Substitutions in a nanobody modelled against a DUF1652 domain-containing protein

A glycine, offering only its backbone for hydrogen bonding, lay at the centre of the site on the target, a DUF1652 domain-containing protein from Pseudomonadaceae. Its strand was flanked by a helix on one side and a short polar loop on the other. All structures described here were generated by a model, and effects on binding were predicted by scoring them, with nothing measured.

Target sequence: MNRLTFAKALELMKLHFHPFGFEATLETPTSLLVRVFDLTTGDTLLTVTGIRCSTAPSLDDVERIIRTVESDLEVILEDRIPRAM

Starting nanobody sequence: EVQLVESGGGLVQPGGSLRLSCAASGFDSSDYGMSWVRQAPGKGLEWVATIYSLGDYTDYVDSVKGRFTISRDNAKKSLYLQMNSLRAEDTAVYYCAKSVIVGSGDWSEYRGQGTLVTVSS

Co-folded model of the target and the binder:
């Protein structure tokens, strides 16, 4: 598997989630914490903990992390969209 | 479609034990952290325990530490909570959940229907 530096993997994920803020930290050598936030206000939208990851993730790892965080974010945005009554 | 199904709740005397199970489907639960949360009658959700994807990290709310053990079997896409030395204060509906925190502290809607644990003489 082709490996990325963690910094490069993070860069790719940040670009994908724009215009949302995105940050990620390895809490253990195998577990990732991800935070998605509103760039304008700084408000956290979601935090996902314990995602399987490594210090040298593959492109497949990056795609998997993106998909799960995207799915989680879509659910939250649907729930948080104000209802026009 | 994400589904989480809790089981193993019931009526138990103080000092007793129960083992809760959670079956996950509709996503690859083995890639994510999983948690147990509970809701006592008339109260909000309380986080109980979390286990990371490979089972290499666990954490517990102080009130259950030393009494409850979270575990997982990734091959079976299952999550467990072994509850020992049960107390009346542990009475609640227990939910399993993917470890997603909404905003600054709300738990995600990725939880099951729950399983009721009643600790009563």

In the starting design, binder G33 and S53 formed backbone hydrogen bonds with that glycine, target G50. Binder D31, S99, I101 and G103 extended the pairing along the target strand from L45 to R52, while binder Y32, K98, V100 and V102 met the helix. All substitutions were in the binder.

In trial 1, D31→E + Y110→F scored above the starting design. In CDR1, D31 had formed a salt bridge with target R52 and rested against R64. The glutamate, longer by a methylene, bridged to both arginines and kept the backbone bond to R52. In CDR3, Y110 had only grazed the helix, whereas phenylalanine settled against target D72, V75 and I76. Either the longer reach or the closer packing could have helped, although binder D56 lost a hydrogen bond to target T28. This variant became the running best.

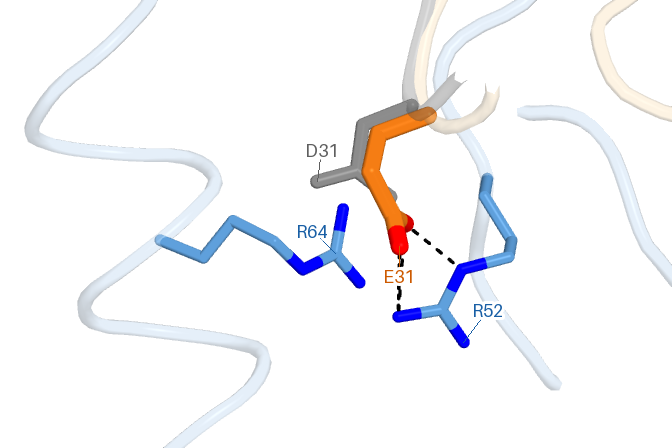
Binder D31→E beside target R52 and R64, with the old side chain in gray, the new one in orange and target residues in blue. Throughout, dashed lines are the polar contacts of just the one model drawn; the text follows the consensus of the predictions, so the two can differ.

Trial 2, E31→T + G33→I, scored far below the running best and was discarded. The variant could not be placed reliably on the target, so its contacts were unknown. Threonine lacked the charge that had paired E31 with target R52 and R64, and a branched isoleucine may have crowded the backbone approach of G33 to target G50.

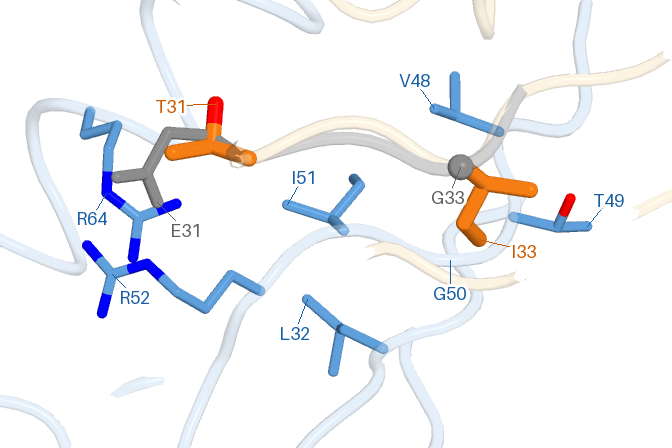
Binder E31→T + G33→I, laid onto the earlier design's pose, with target T49, G50, R52 and R64.

With V100→I + E109→H in trial 3, predicted binding was much stronger. Isoleucine lay against target V48 and D72, as valine had, while position 109 shifted its contact along the helix from target V75 to I76. In the starting design E109 had been close to target D79, so removing a negative charge near this acidic stretch may have helped, as may the extra bulk at 100. Both CDR3 substitutions were carried forward.

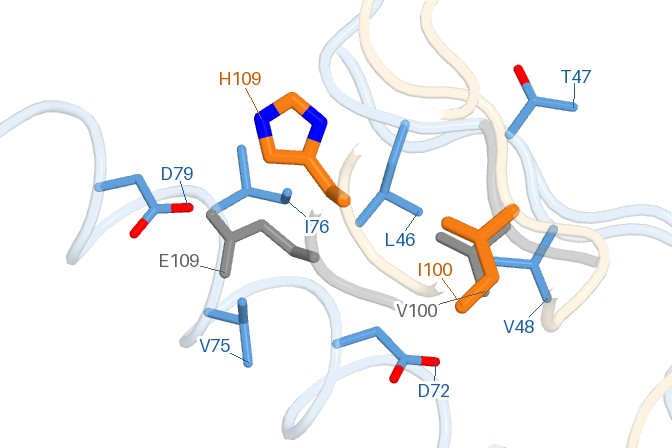
Binder V100→I + E109→H among target V48, D72, V75, I76 and D79.

G33→K + G103→S, in trial 4, made predicted binding much weaker and was not kept. Both glycines had bonded to the target backbone, G33 at T49 and G50, and G103 at L45. No dependable complex emerged for the variant. Side chains at such close approaches might have obstructed the pairing or restricted the shape of the loops.

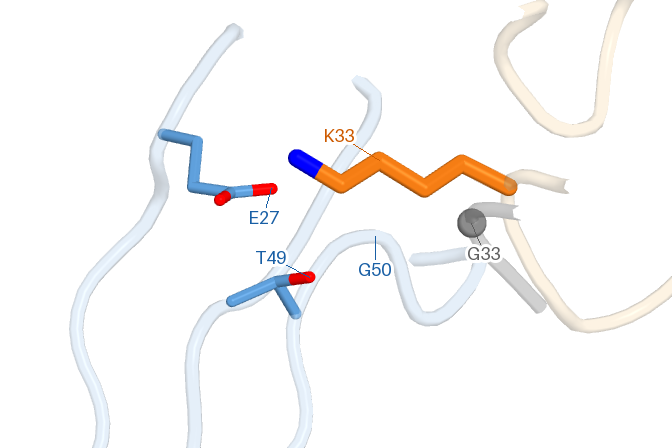
Binder G33→K with target E27, T49 and G50.

Trial 5 combined S30→G + D56→L and scored far below the running best, which stood. Binder S30 had only brushed target R52, and D56 in CDR2 had hydrogen-bonded to target T30. Neither replacement held a lasting contact, although binder E31 gained packing with target R52, and binder Y57 with target T28. Leucine may have suited the polar loop poorly, but these modest changes did not explain so large a drop.

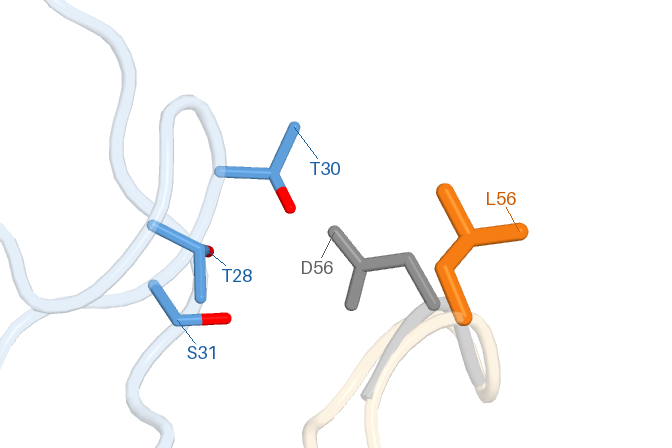
Binder D56→L near target T28, T30 and S31.

For Y52→E + F110→L in trial 6, predicted binding was much weaker, and the pair was dropped. Binder Y52 had hydrogen-bonded to target E27 and lain across T28, S31 and G50, while binder F110 had covered part of the helix. The variant's position was uncertain. Glutamate could have been repelled by target E27, and leucine could have fitted the helix less well than a flat ring.

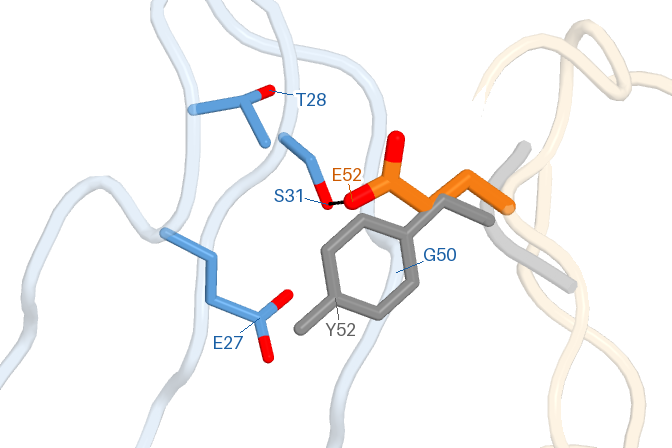
Binder Y52→E with target E27, T28, S31 and G50.

In trial 7, G33→H + G103→H scored far below the running best and was set aside. As in trial 4, replacing the glycines that bonded to the target strand left no convincing binding arrangement. The imidazole rings plausibly lacked room, although neither trial showed which position was responsible.

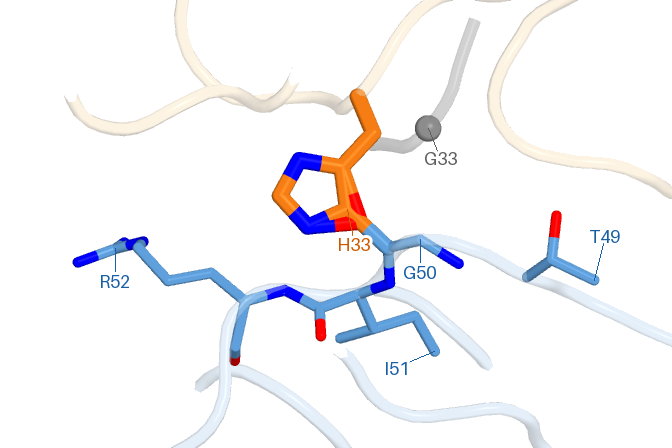
Binder G33→H beside target T49, G50, I51 and R52.

Trial 8, Y52→L + F110→L, also gave much weaker predicted binding, leaving the running best unchanged. Leucine could not supply the tyrosine's hydrogen bond to target E27, but the modelled complex was too uncertain to show new contacts. Because trial 6 shared F110→L, loss of the ring against target D72, V75 and I76 was a possible common cause.

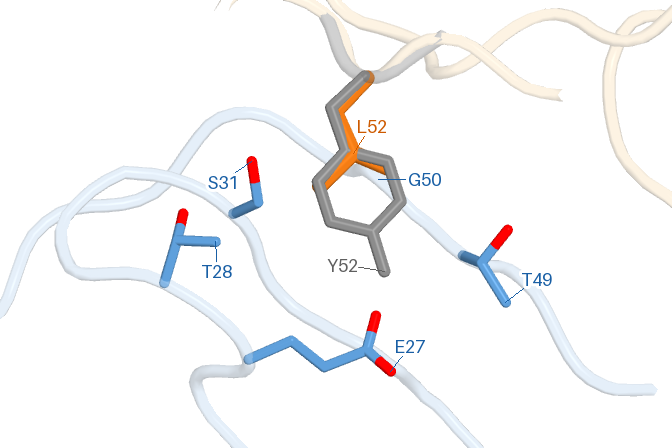
Binder Y52→L, laid onto the earlier design's pose, with target E27, T28, S31, T49 and G50.

Y52→N + I100→V, in trial 9, scored above the running best and replaced it. Asparagine touched only target S31, giving up the bond to E27, and the restored valine still met target V48 and D72. Elsewhere, binder S53 gained a hydrogen bond to the backbone of target R52, and binder E31 and Y32 gained packing with target R52 and I51, respectively. Binder Y32 lost its contacts with target D72, and binder D56 its bond to target T30. A smaller polar residue at 52 may have let CDR1 and CDR2 settle against the strand, although its effect was not isolated. Evidently neither Y52 nor I100 was essential in the model.

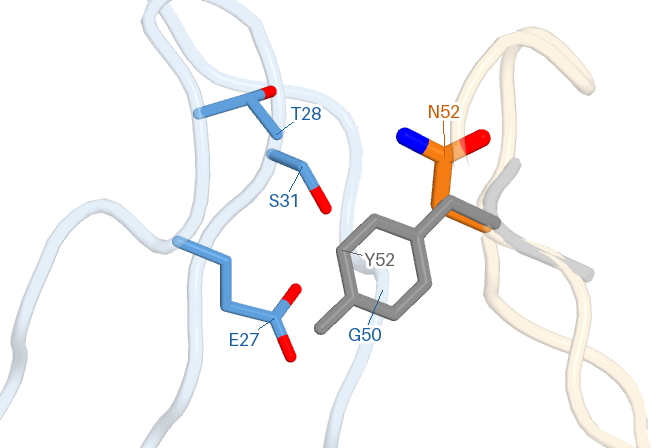
Binder Y52→N with target E27, T28, S31 and G50.

Trial 10 introduced S53→T + I101→V, and predicted binding became much weaker. Threonine kept the backbone pairing with target G50 and touched I51 and R52, but lost the serine's additional hydrogen bonds to the G50 and R52 backbone. Valine kept the backbone bond to target T47 without the isoleucine's packing there. Binder E31 also lost its backbone bond and packing with target R52, and binder Y32 its contact with target I51, suggesting that the added methyl at 53 displaced CDR1. Neither substitution was retained.

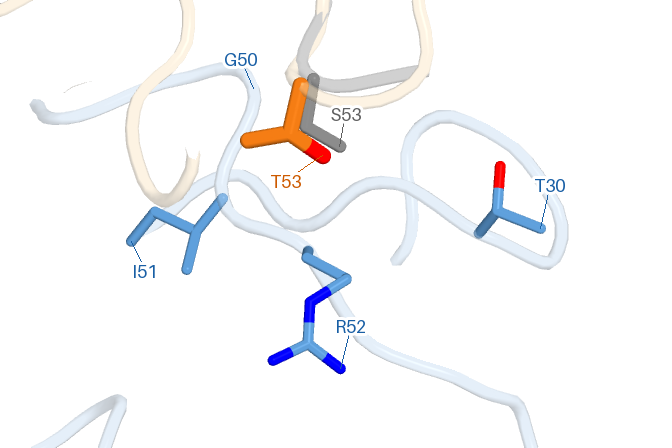
Binder S53→T beside target T30, G50, I51 and R52.

In trial 11, Y32→I + S53→R scored far below the running best and was discarded. Binder Y32 had rested on target I51 and T68, spanning strand and helix, and binder S53 had bonded closely to the strand. With no trustworthy placement for the variant, the cause could only be inferred: isoleucine may have been too short for that span, or arginine too large for the serine's space.

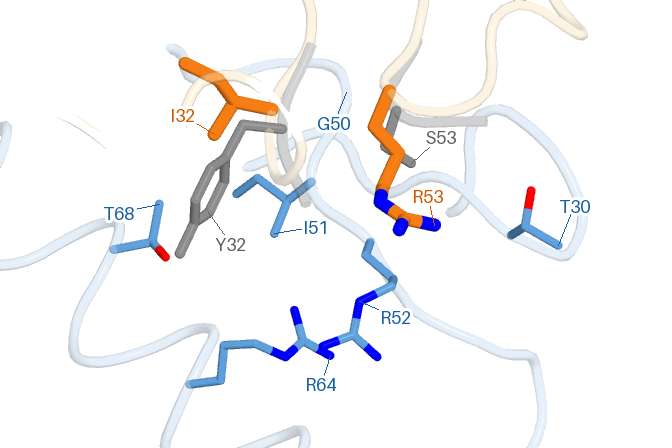
Binder Y32→I + S53→R with target G50, I51, R52, R64 and T68.

S53→I + G103→L gave much weaker predicted binding in trial 12 and was not carried forward. The original residues had held the target strand near opposite ends, at G50 and R52 and at L45. The model found no reliable fit for the variant. Bulky nonpolar side chains may have kept the backbones apart, and isoleucine offered no hydroxyl in place of the serine's.

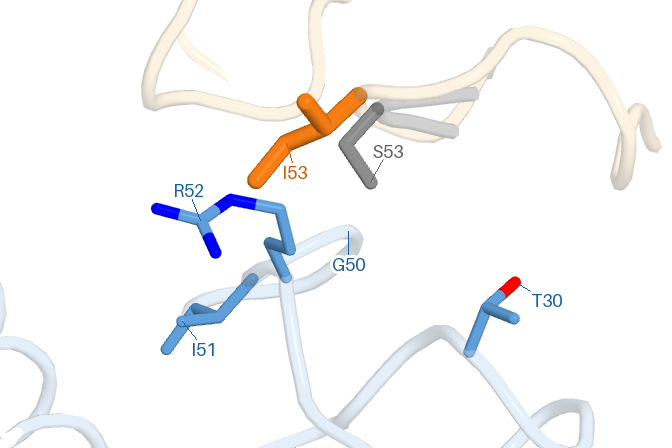
Binder S53→I near target T30, G50, I51 and R52.

Trial 13, Y32→T + F110→V, fell far below the running best, which was kept. Threonine only skimmed target G50, I51 and T68, and valine made no persistent contact where phenylalanine had covered target D72, V75 and I76. Binder K98 lost its hydrogen bond to target T68, while binder H109 gained contact with target V75. The short branched side chains apparently could not reach the surfaces that the rings had occupied.

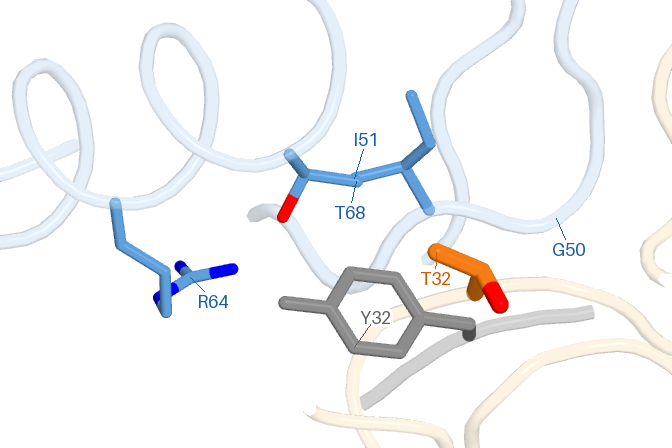
Binder Y32→T with target G50, I51, R64 and T68.

With G33→N + S99→H in trial 14, predicted binding was much weaker, and both substitutions were dropped. Binder G33 and S99 had paired with the backbone of adjacent target residues, G50 and T49. The variant's contacts could not be assigned with confidence, but enlarging both residues probably overfilled the middle of the interface.

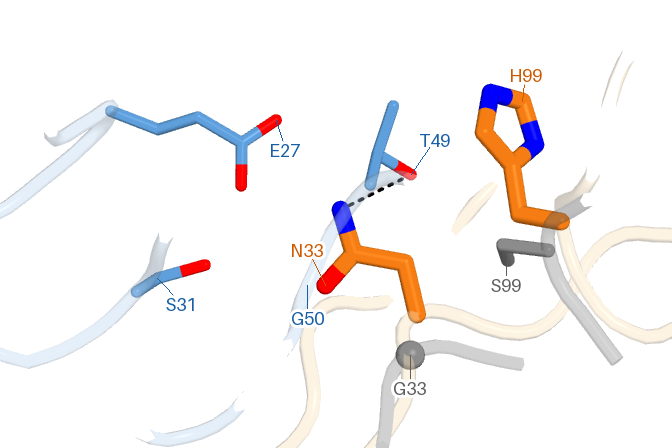
Binder G33→N + S99→H beside target E27, S31, T49 and G50.

In trial 15, S53→D + Y57→T scored far below the running best and was not adopted. Aspartate kept a hydrogen bond to the backbone of target R52, but formed no salt bridge with it and lost the bonds to G50. Threonine scarcely reached target T28, on which Y57 had rested. Binder E31 lost its salt bridge to target R64 and binder K98 its bond to target T68, while binder Y32 exchanged packing with target I51 for a bond to T68. As with threonine, a larger residue at 53 may have unsettled its neighbours.

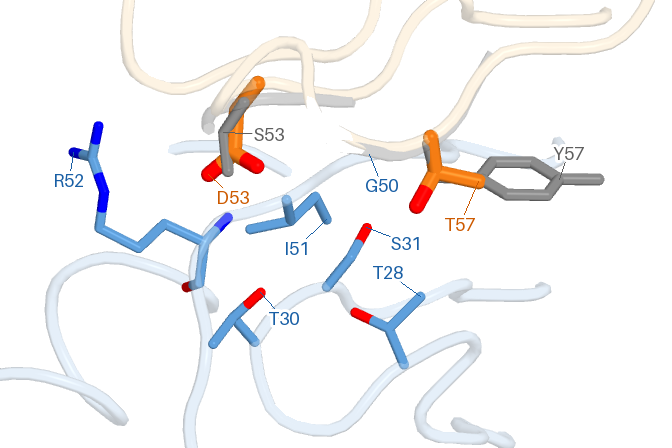
Binder S53→D + Y57→T with target T28, T30, G50 and R52.

Trial 16, L54→V + I101→L, scored below the running best and was set aside. Valine still touched target T30, and binder D56 regained its hydrogen bond to that residue. Leucine preserved the backbone bond to target T47 but lost the packing, as valine had in trial 10. Isoleucine's shape may therefore have fitted best at 101, although a cost from shortening L54 could not be excluded.

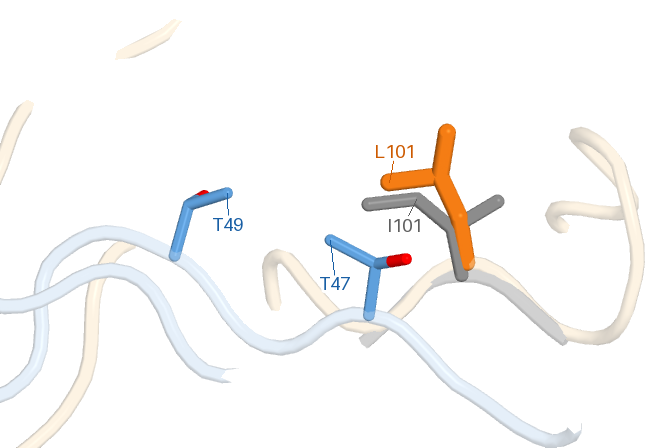
Binder I101→L beside target T47 and T49.

The best design overall came from trial 9. It differed from the start by D31→E + Y52→N + E109→H + Y110→F, and its predicted binding was much stronger, with a confidently modelled interface.

Final nanobody sequence: EVQLVESGGGLVQPGGSLRLSCAASGFDSSEYGMSWVRQAPGKGLEWVATINSLGDYTDYVDSVKGRFTISRDNAKKSLYLQMNSLRAEDTAVYYCAKSVIVGSGDWSHFRGQGTLVTVSS

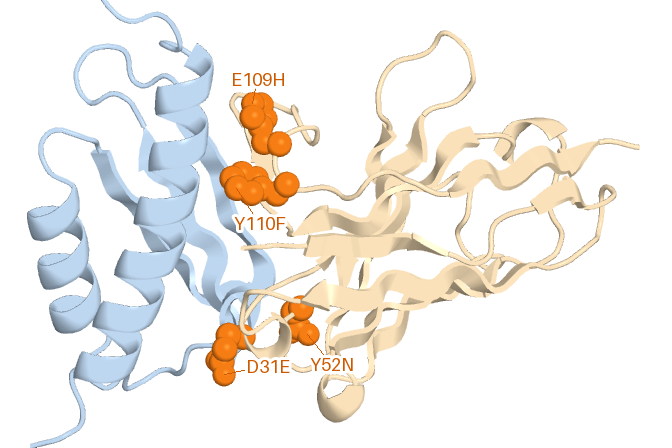
The whole final complex, with the target in pale blue, the binder in pale orange and side chains that differ from the start as orange spheres.

The predictions favored a binder that followed the backbone of the target strand from L45 to R52, using binder positions 31, 33, 53, 99, 101 and 103. That meant small residues at the closest approaches, with glycine at 33 and 103 and serine at 53 and 99, and isoleucine at 101 against target T47. Around this core, the best design had glutamate at 31 reaching target R52 and R64, a compact asparagine at 52, and aromatic rings at 32, against target I51 and T68, and at 110, against target D72, V75 and I76. Binder K98 paired with target D72, while binder V100, V102 and H109 added packing along the helix.

Because substitutions came in pairs, each preference at a single position remained an inference. Taken together, the predictions argued against enlarging the small residues along the strand, shrinking the rings at 32 and 110, placing leucine at 56 by the polar loop, or keeping a negative charge at 109 beside the acidic part of the helix.